# Substitutions in a minibinder against a U2A'/phosphoprotein 32 family protein

The target was a eukaryotic U2A'/phosphoprotein 32 family A C-terminal domain-containing protein, or possibly one domain of it.

Target sequence: MHLRGYKAPAIENFGSTHDQFDTVDLTDNEIRKLDGFPLLKRLKHIILTDNKIIRIAEDLTFQVPNLETLILSGNNFAELKDLDPLSLCKNLTFLTLAQCPVALKPNYRLYVVFRIPNVSLLMSVLVSYFFIK

Starting binder: MRVRVNIEPGLEDEISRAIAELLNADLDEARKNDPEFAKAYIARLKSMTDEQRKKKFGSEALVFNFIPDN

Here is the predicted structure of the unmutated complex.
Amino acid sequence: MHLRGYKAPAIENFGSTHDQFDTVDLTDNEIRKLDGFPLLKRLKHIILTDNKIIRIAEDLTFQVPNLETLILSGNNFAELKDLDPLSLCKNLTFLTLAQCPVALKPNYRLYVVFRIPNVSLLMSVLVSYFFIK
Amino acid sequence: MRVRVNIEPGLEDEISRAIAELLNADLDEARKNDPEFAKAYIARLKSMTDEQRKKKFGSEALVFNFIPDN
């Protein structure tokens, strides 16, 4: 499902009929918080490239319980502790924060792997090959 | 205690080598800038099985060598 470039300020207007997509692409909007999904059991891959996100809902795992891939490249995350809600996402294996301020913090890669149980260091390597032009 | 990540002979590939080099560099930097974080991280790595570590870091080729301090 493609929702690119609408300048949306928030994730909203999803309903039960949207629980037929495994992927949503919200690239190039103006979202400030990763929050606002209803229960979407089929949703596995969320692309949020080039938004303005700084915060993640504490209950994100209840909104999207089967999340596997989260692309947060080019957002505004600055503090490592602001990633902590992702620790509850049991199926999250692919996470990128390339071009976020938080990616420049000391021990950023070790922190993410330590806090988020199923995310691997492979994502840092694959970001170099896939998301860097 | 320290850890050195190497590649199993015969399983070397470009991506696995990049993972090992990145992990070794990150652990070395953590030991300098936050020794207590690094100590806890290495203890967690040691408590894992080989299969768990390989899955965690995304390569079947990784070998973890845990080296005691003097």
């Amino acid at each position: 499902m493609h929702l690119r470039g609408y300048k949306a300020p928030a994730i909203e207007n999803f309903g039960s009929t949207h629980d037929q997509f495994d992927t949503v692409d919200l690239t190039d909007n103006e979202i400030r918080k990763l929050d606002g999904f209803p229960l979407l059991k089929r949703l596995k891959h969320i692309i949020l490239t080039d938004n303005k996100i700084i915060r993640i809902a504490e209950d994100l795992t209840f909104q999207v319980p089967n999340l596997e891939t989260l692309i947060l490249s080019g957002n505004n995350f600055a503090e490592l502790k602001d990633l902590d809600p992702l620790s509850l996402c049991k199926n999250l294996t692919f996470l990128t924060l390339a071009q976020c301020p938080v990616a420049l913090k000391p021990n950023y890669r070790l922190y993410v792997v330590f806090r988020i149980p199923n995310v691997s260091l492979l994502m840092s390597v694959l970001v170099s090959y896939f998301f860097i032009k | 205690m320290r850890v050195r990540v190497n590649i199993e002979p015969g399983l070397e590939d470009e991506i696995s080598r990049a993972i090992a080099e990145l992990l070794n560099a990150d652990l070395d930097e953590a030991r300098k800038n936050d020794p207590e974080f690094a100590k806890a991280y290495i203890a967690r790595l040691k408590s894992m099985t080989d299969e768990q570590r390989k899955k965690k870091f995304g390569s079947e080729a990784l070998v973890f060598n845990f080296i005691p301090d003097n």

Every structure and effect on binding here was a computational call, based on a prediction of the interface rather than a measurement.

## Round 1

K56->T + F57->L modified the starting binder, and its predicted affinity fell sharply. In binder helix 3, K56 had hydrogen-bonded to the backbone of target V113, I116 and P117, while F57 rested against target V113 and L121. The variant could not be placed reliably. Threonine was probably too short to replace lysine, although the two substitutions were not tested separately.

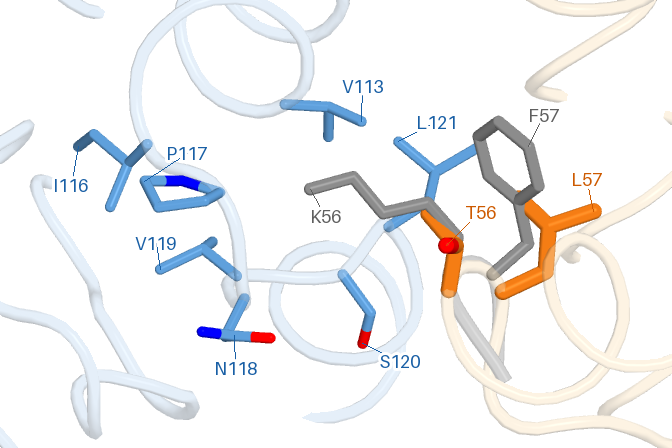
K56->T + F57->L overlaid on the parent's pose, with old side chains gray, new ones orange and target residues, including V113, I116, P117 and L121, blue. Here and below, any dashes link polar atoms that lie close in one sampled model; some don't hold up in repeat predictions, and the text doesn't count them.

## Round 2

With E14->H + F37->V included, the binder was expected to fall far short of the parent, still the starting design. Binder E14 had hydrogen-bonded to target Y129, and F37 had covered target N107 and L110. No dependable binding mode emerged. Valine's smaller surface and weaker preference for helices may have contributed.

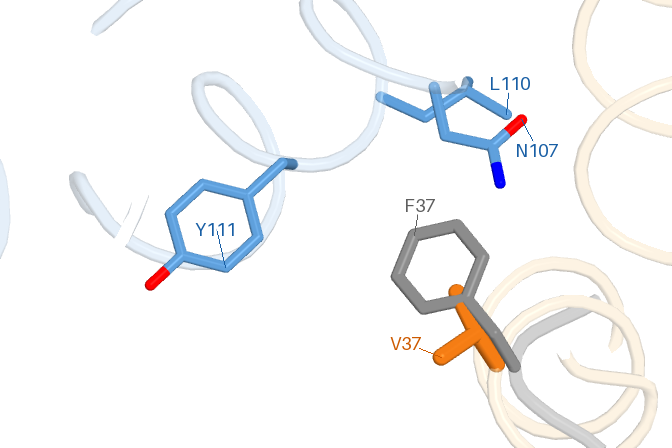
F37->V overlaid on the parent's pose beside target N107, L110 and Y111.

## Round 3

Against the parent, F37->S + Y41->F was predicted to give a much poorer binder. Both original rings projected from binder helix 2 onto target L110, with Y41 also reaching target F114. The variant's position was uncertain, but exchanging a whole ring for a small polar serine seemed more disruptive than removing a hydroxyl.

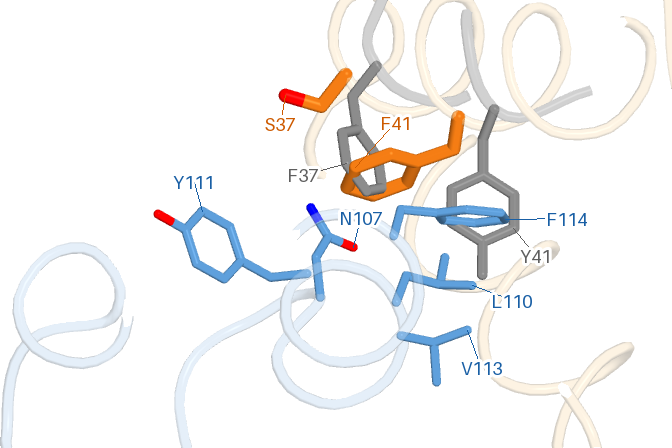
F37->S + Y41->F near target N107, L110, Y111, V113 and F114.

## Round 4

The binder received D26->V + K56->N, and its computed affinity dropped steeply. Valine could not reproduce the salt bridge from binder D26 to target R109, and asparagine lacked the charge and reach that K56 had brought to the target backbone. Either loss might explain why no convincing complex was found.

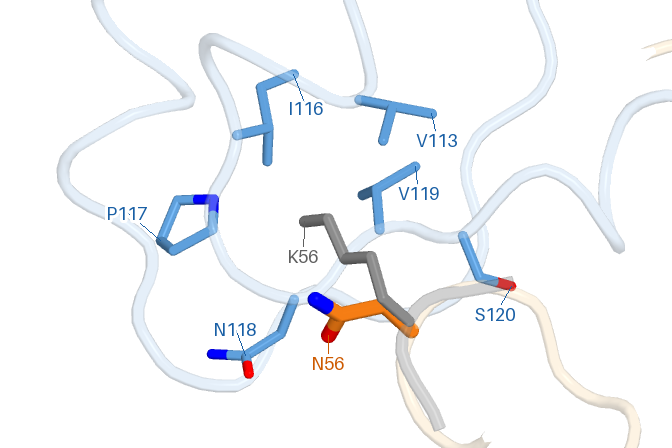
K56->N overlaid on the parent's pose near target V113, I116 and P117.

## Round 5

Carrying I15->K + L22->F, the binder was predicted to trail the parent badly. In helix 1, I15 had only grazed target L122, V125 and Y129, while L22 lay against target R109 and L121. A new charge near greasy residues or an oversized ring could have been responsible, but the modelled arrangement was too uncertain to tell.

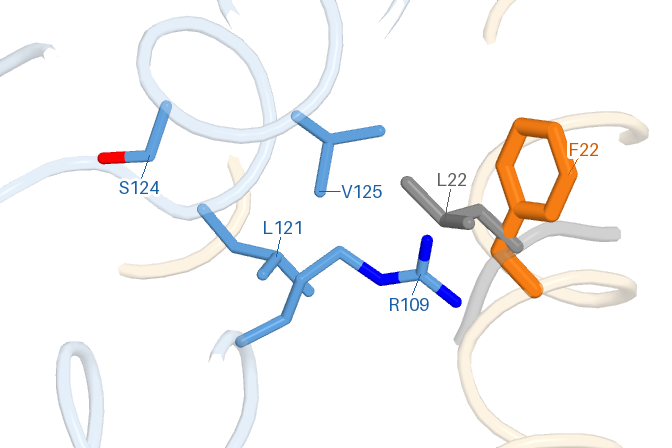
L22->F beside target R109, L121, S124 and V125.

## Round 6

Relative to the parent, E14->V + I19->F left predicted binding far weaker, with no trustworthy placement. A valine side chain could not keep the hydrogen bond to target Y129. Phenylalanine may also have been an awkward fit where binder I19 had nestled against target L122 and V125.

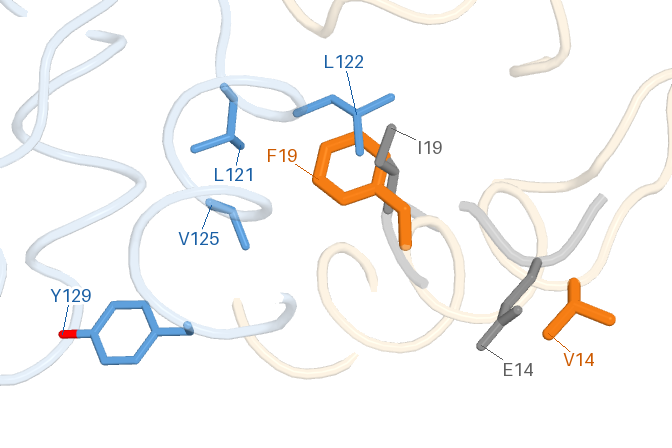
E14->V + I19->F with target L121, L122, V125 and Y129.

## Round 7

D26->P + F37->Q went into the binder, and its modelled affinity plunged. The pair removed both the acid facing target R109 and the ring over target N107 and L110, and the binding mode became unclear. Proline, which lacks a backbone amide hydrogen, may also have distorted binder helix 1.

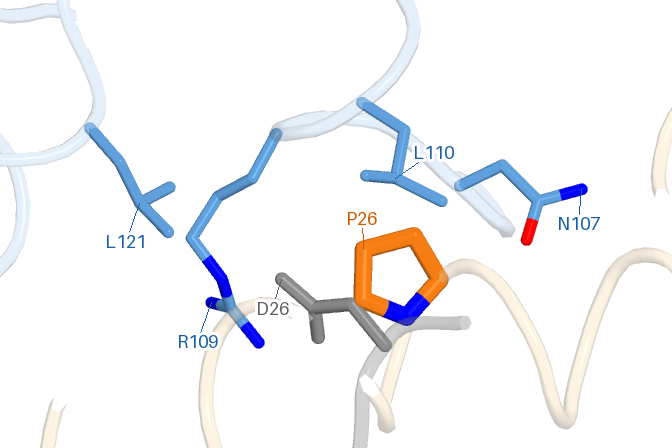
D26->P overlaid on the parent's pose near target N107, R109, L110 and L121.

## Round 8

With E14->D + Y41->F in place, the binder was predicted to outbind the parent by a wide margin, and it became the new parent. The shorter D14 kept the hydrogen bond to target Y129 and also packed against that residue. Binder F41 retained target L110 and F114 and added V113, while nearby binder F37 gained target Y111 and F114.

Removing the hydroxyl plausibly let helix 2 settle more closely onto this hydrophobic patch, though D14 could share the credit. In hindsight, F37->S was the likelier problem in round 3.

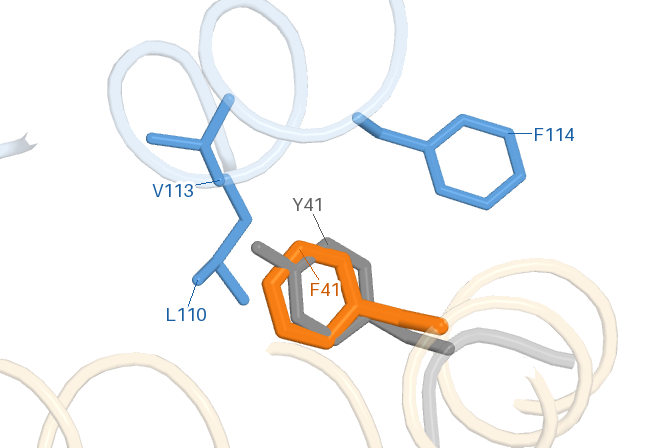
Y41->F against target L110, V113 and F114.

## Round 9

Against this new parent, N33->K + F41->W was predicted to make a far poorer binder. Binder N33 had hydrogen-bonded to target N107, whereas lysine found no lasting partner. W41 gained a hydrogen bond to the backbone of target L110 but lost target V113, and binder F37 lost target F114. The larger ring may have disturbed the packing more than its new bond could repay.

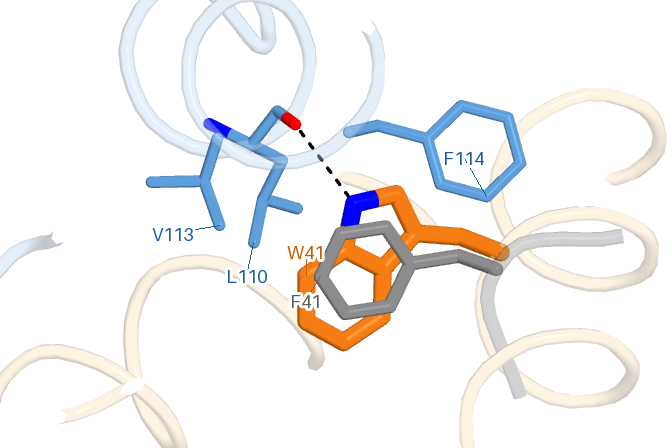
F41->W against target L110, V113 and F114.

## Round 10

The binder was altered by N33->H + D34->E, and its predicted affinity fell heavily. Histidine gave up the hydrogen bond to target N107, which the adjacent binder loop merely brushed with either D34 or E34. Farther away, binder I15 and I19 lost target L126 and V125, respectively. Together with round 9, this suggested that asparagine's compact amide helped position the end of helix 1.

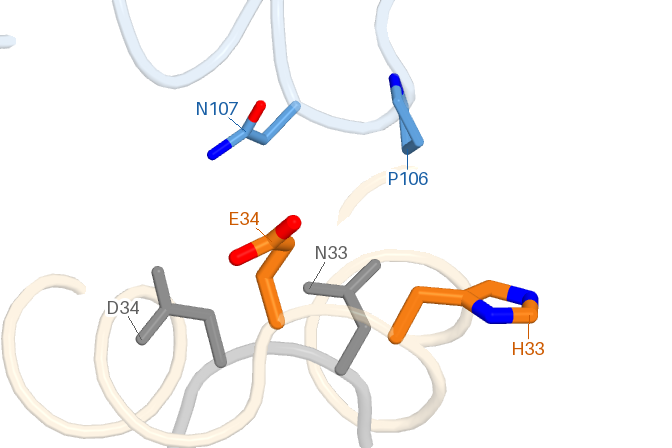
N33->H + D34->E beside target P106 and N107.

## Round 11

With R44->Y + F57->L included, the binder was expected to outperform the parent, and both substitutions were carried forward. Y44 still lay against target F114 but lacked arginine's hydrogen bond to its backbone. L57 kept target L121 and let go of V113. These contacts did not explain the gain, although the tolerance of L57 pointed toward K56->T as the trouble in round 1.

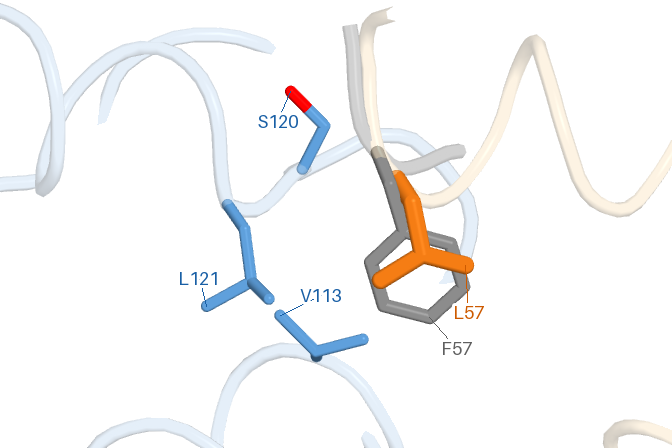
F57->L near target V113, S120 and L121.

## Round 12

Compared with the parent, L23->W + A30->V was predicted to leave a poorer binder. L23 had touched target L121, while tryptophan spread over target R109, L110, V113, L121 and V125 and hydrogen-bonded to the L121 backbone. V30 pressed on target N107 and L110, which alanine had scarcely reached.

Despite these and other gains, binder N33 lost its bond to target N107, and binder L57 lost target L121. The added bulk may have displaced more useful interactions.

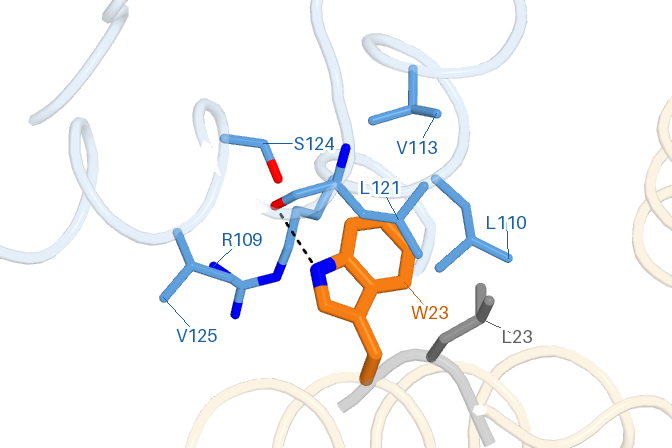
L23->W among target R109, L110, V113, L121 and V125.

## Round 13

L23->M + Y44->Q modified the binder, and its computed affinity rose, making this variant the parent. M23 reached target L122 as well as L121, perhaps because a flexible, unbranched chain suited the space between them. Q44 kept the packing on target F114 and restored the hydrogen bond to its backbone.

Binder A40 also gained target F114, and binder L22 traded target R109 for Y129. Meanwhile, binder K56 lost a bond to the target V119 backbone, and L57 stopped packing against target L121. Neither substitution could be credited alone.

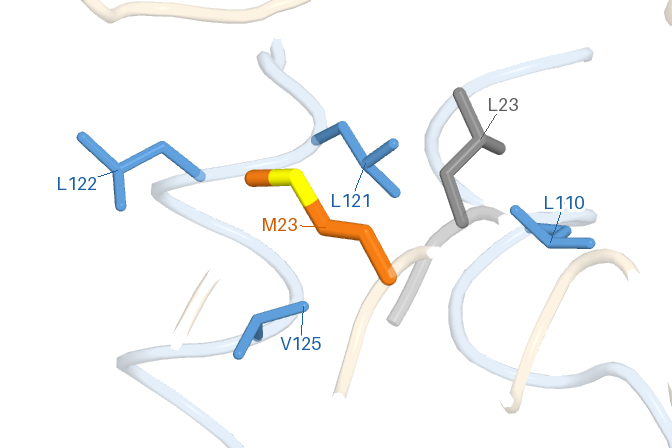
L23->M beside target L110, L121, L122 and V125.

## Round 14

Bearing M23->W + F41->M, the binder was predicted to underperform the parent severely. W23 reached target L110, V113 and F114 and kept L121 but left L122, while M41 lost target V113. Binder L22 moved from target V125 and Y129 to L121, and binder L27 lost target L110. As in round 12, tryptophan's broad contacts came with losses nearby, suggesting crowding.

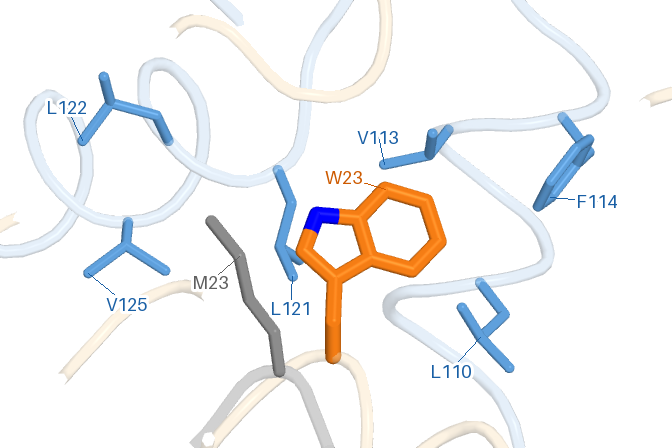
M23->W among target L110, V113, F114, L121 and L122.

## Round 15

Against the parent, Q44->F + K56->F gave a much weaker predicted binder. The rings preserved packing on target F114 and V113, respectively, and binder residue 56 kept its main-chain bond to target L121. However, the side-chain hydrogen bonds to the backbone of target V113, F114, I116 and P117 disappeared. Those carbonyls were probably better served by donors than by nonpolar rings.

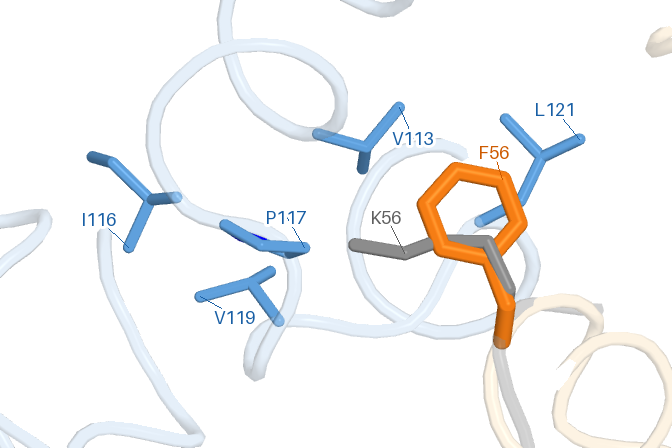
K56->F near target V113, I116, P117, V119 and L121.

## Round 16

The binder took on F41->M + K56->W, and its predicted affinity declined steeply. No reliable complex remained to inspect. Methionine removed the ring that had covered target L110, V113 and F114, and rigid tryptophan was unlikely to reach the cluster of backbone carbonyls as lysine's ammonium group had.

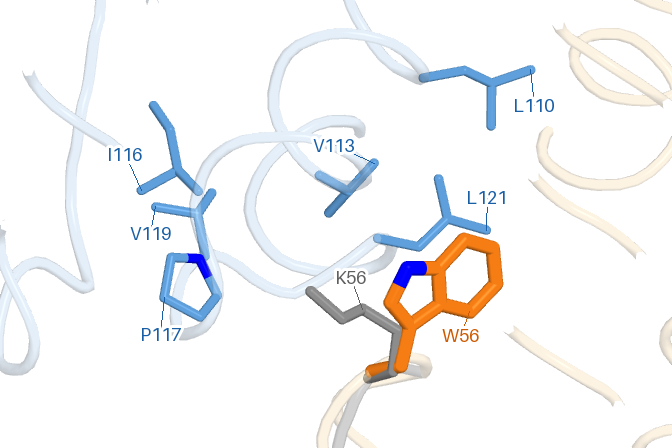
K56->W near target V113, I116, P117 and L121.

## Round 17

With M23->L + D34->Y present, the binder was expected to lag far behind the parent, and its placement was unresolved. M23 had contacted target L121 and L122, while D34 had only skimmed target N107. Because earlier parents had accommodated L23, the bulky tyrosine in the binder loop was the stronger suspect, though this remained unproven.

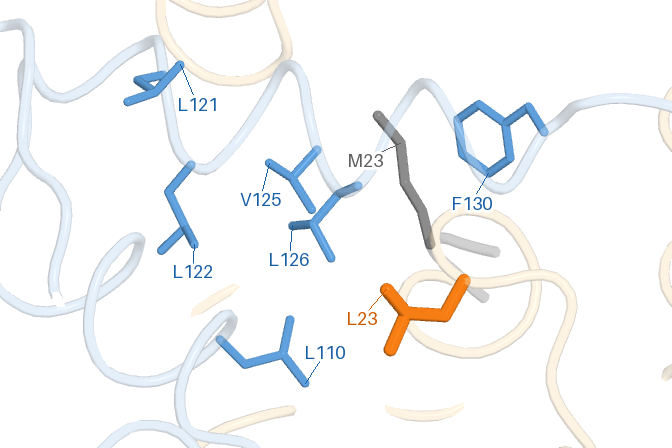
M23->L beside target L110, L121, L122 and V125.

## Round 18

Set against the parent, D26->E + G58->K was predicted to produce a far poorer binder, without a well-defined binding mode. Glutamate kept the charge that had paired with target R109, but its extra length may have spoiled the geometry. Alternatively, binder G58, at the fringe of target S120 and L122, may have allowed a loop shape that lysine disfavored.

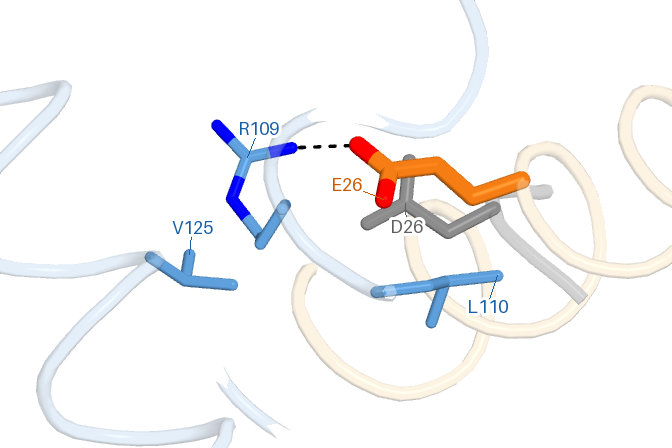
D26->E beside target R109, L110 and V125.

## Round 19

M23->K + N33->S changed the binder, and its modelled affinity dropped sharply. Lysine introduced a charge where methionine had met target L121 and L122, and serine may have been too short to keep the hydrogen bond to target N107. With no credible placement, neither explanation could be checked.

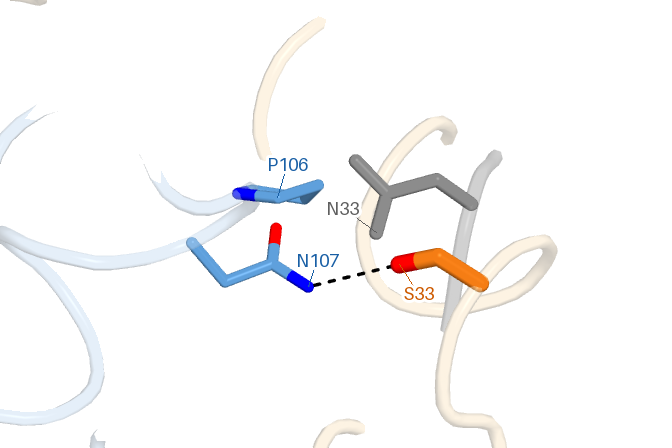
N33->S beside target P106 and N107.

## The best design and what the predictions favored

The best design came from round 13 and carried E14->D + L23->M + Y41->F + R44->Q + F57->L. Its interface was confidently modelled, and it was predicted to bind far better than the start.

Final binder: MRVRVNIEPGLEDDISRAIAELMNADLDEARKNDPEFAKAFIAQLKSMTDEQRKKKLGSEALVFNFIPDN

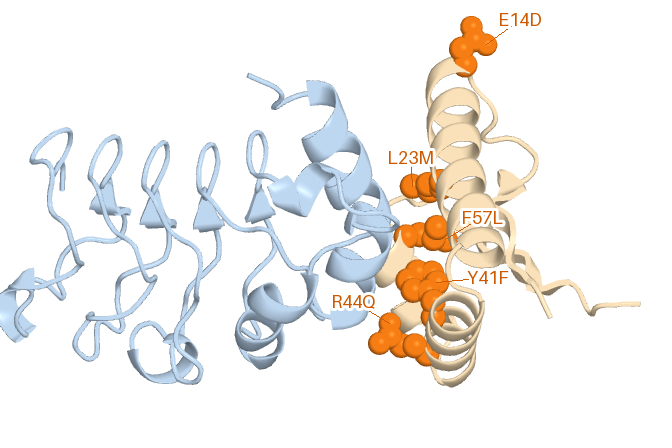
The whole final complex, with the target pale blue, the binder pale orange and side chains that differ from the start as orange spheres.

The predictions favored closely fitted hydrophobic side chains over the target's helical surface. Binder F37 and F41, supported by L27 and A40, covered the patch formed by target L110, Y111, V113 and F114. Medium-sized nonpolar residues suited binder positions 19, 22 and 23, which together met target L121, L122, V125 and Y129.

Around that core, they favored specific polar partners: binder D26 for target R109, N33 for target N107, Q44 for the target F114 backbone, and K56 for the backbone of target V113, I116 and P117. Binder residues 56 and 57 also made main-chain bonds to target L121 and L122. Positions 44 and 57 allowed some variety, and D14 had no clear contact in the final model.

Since substitutions always came in pairs, individual preferences remained inferences. With that limit, the predictions argued against tryptophan at binder position 23 or 41, methionine at 41, a nonaromatic residue at 37, lysine facing the hydrophobic surface, and replacing D26, N33 or K56. They favored a snug core that left those polar contacts intact over larger side chains that simply touched more of the target.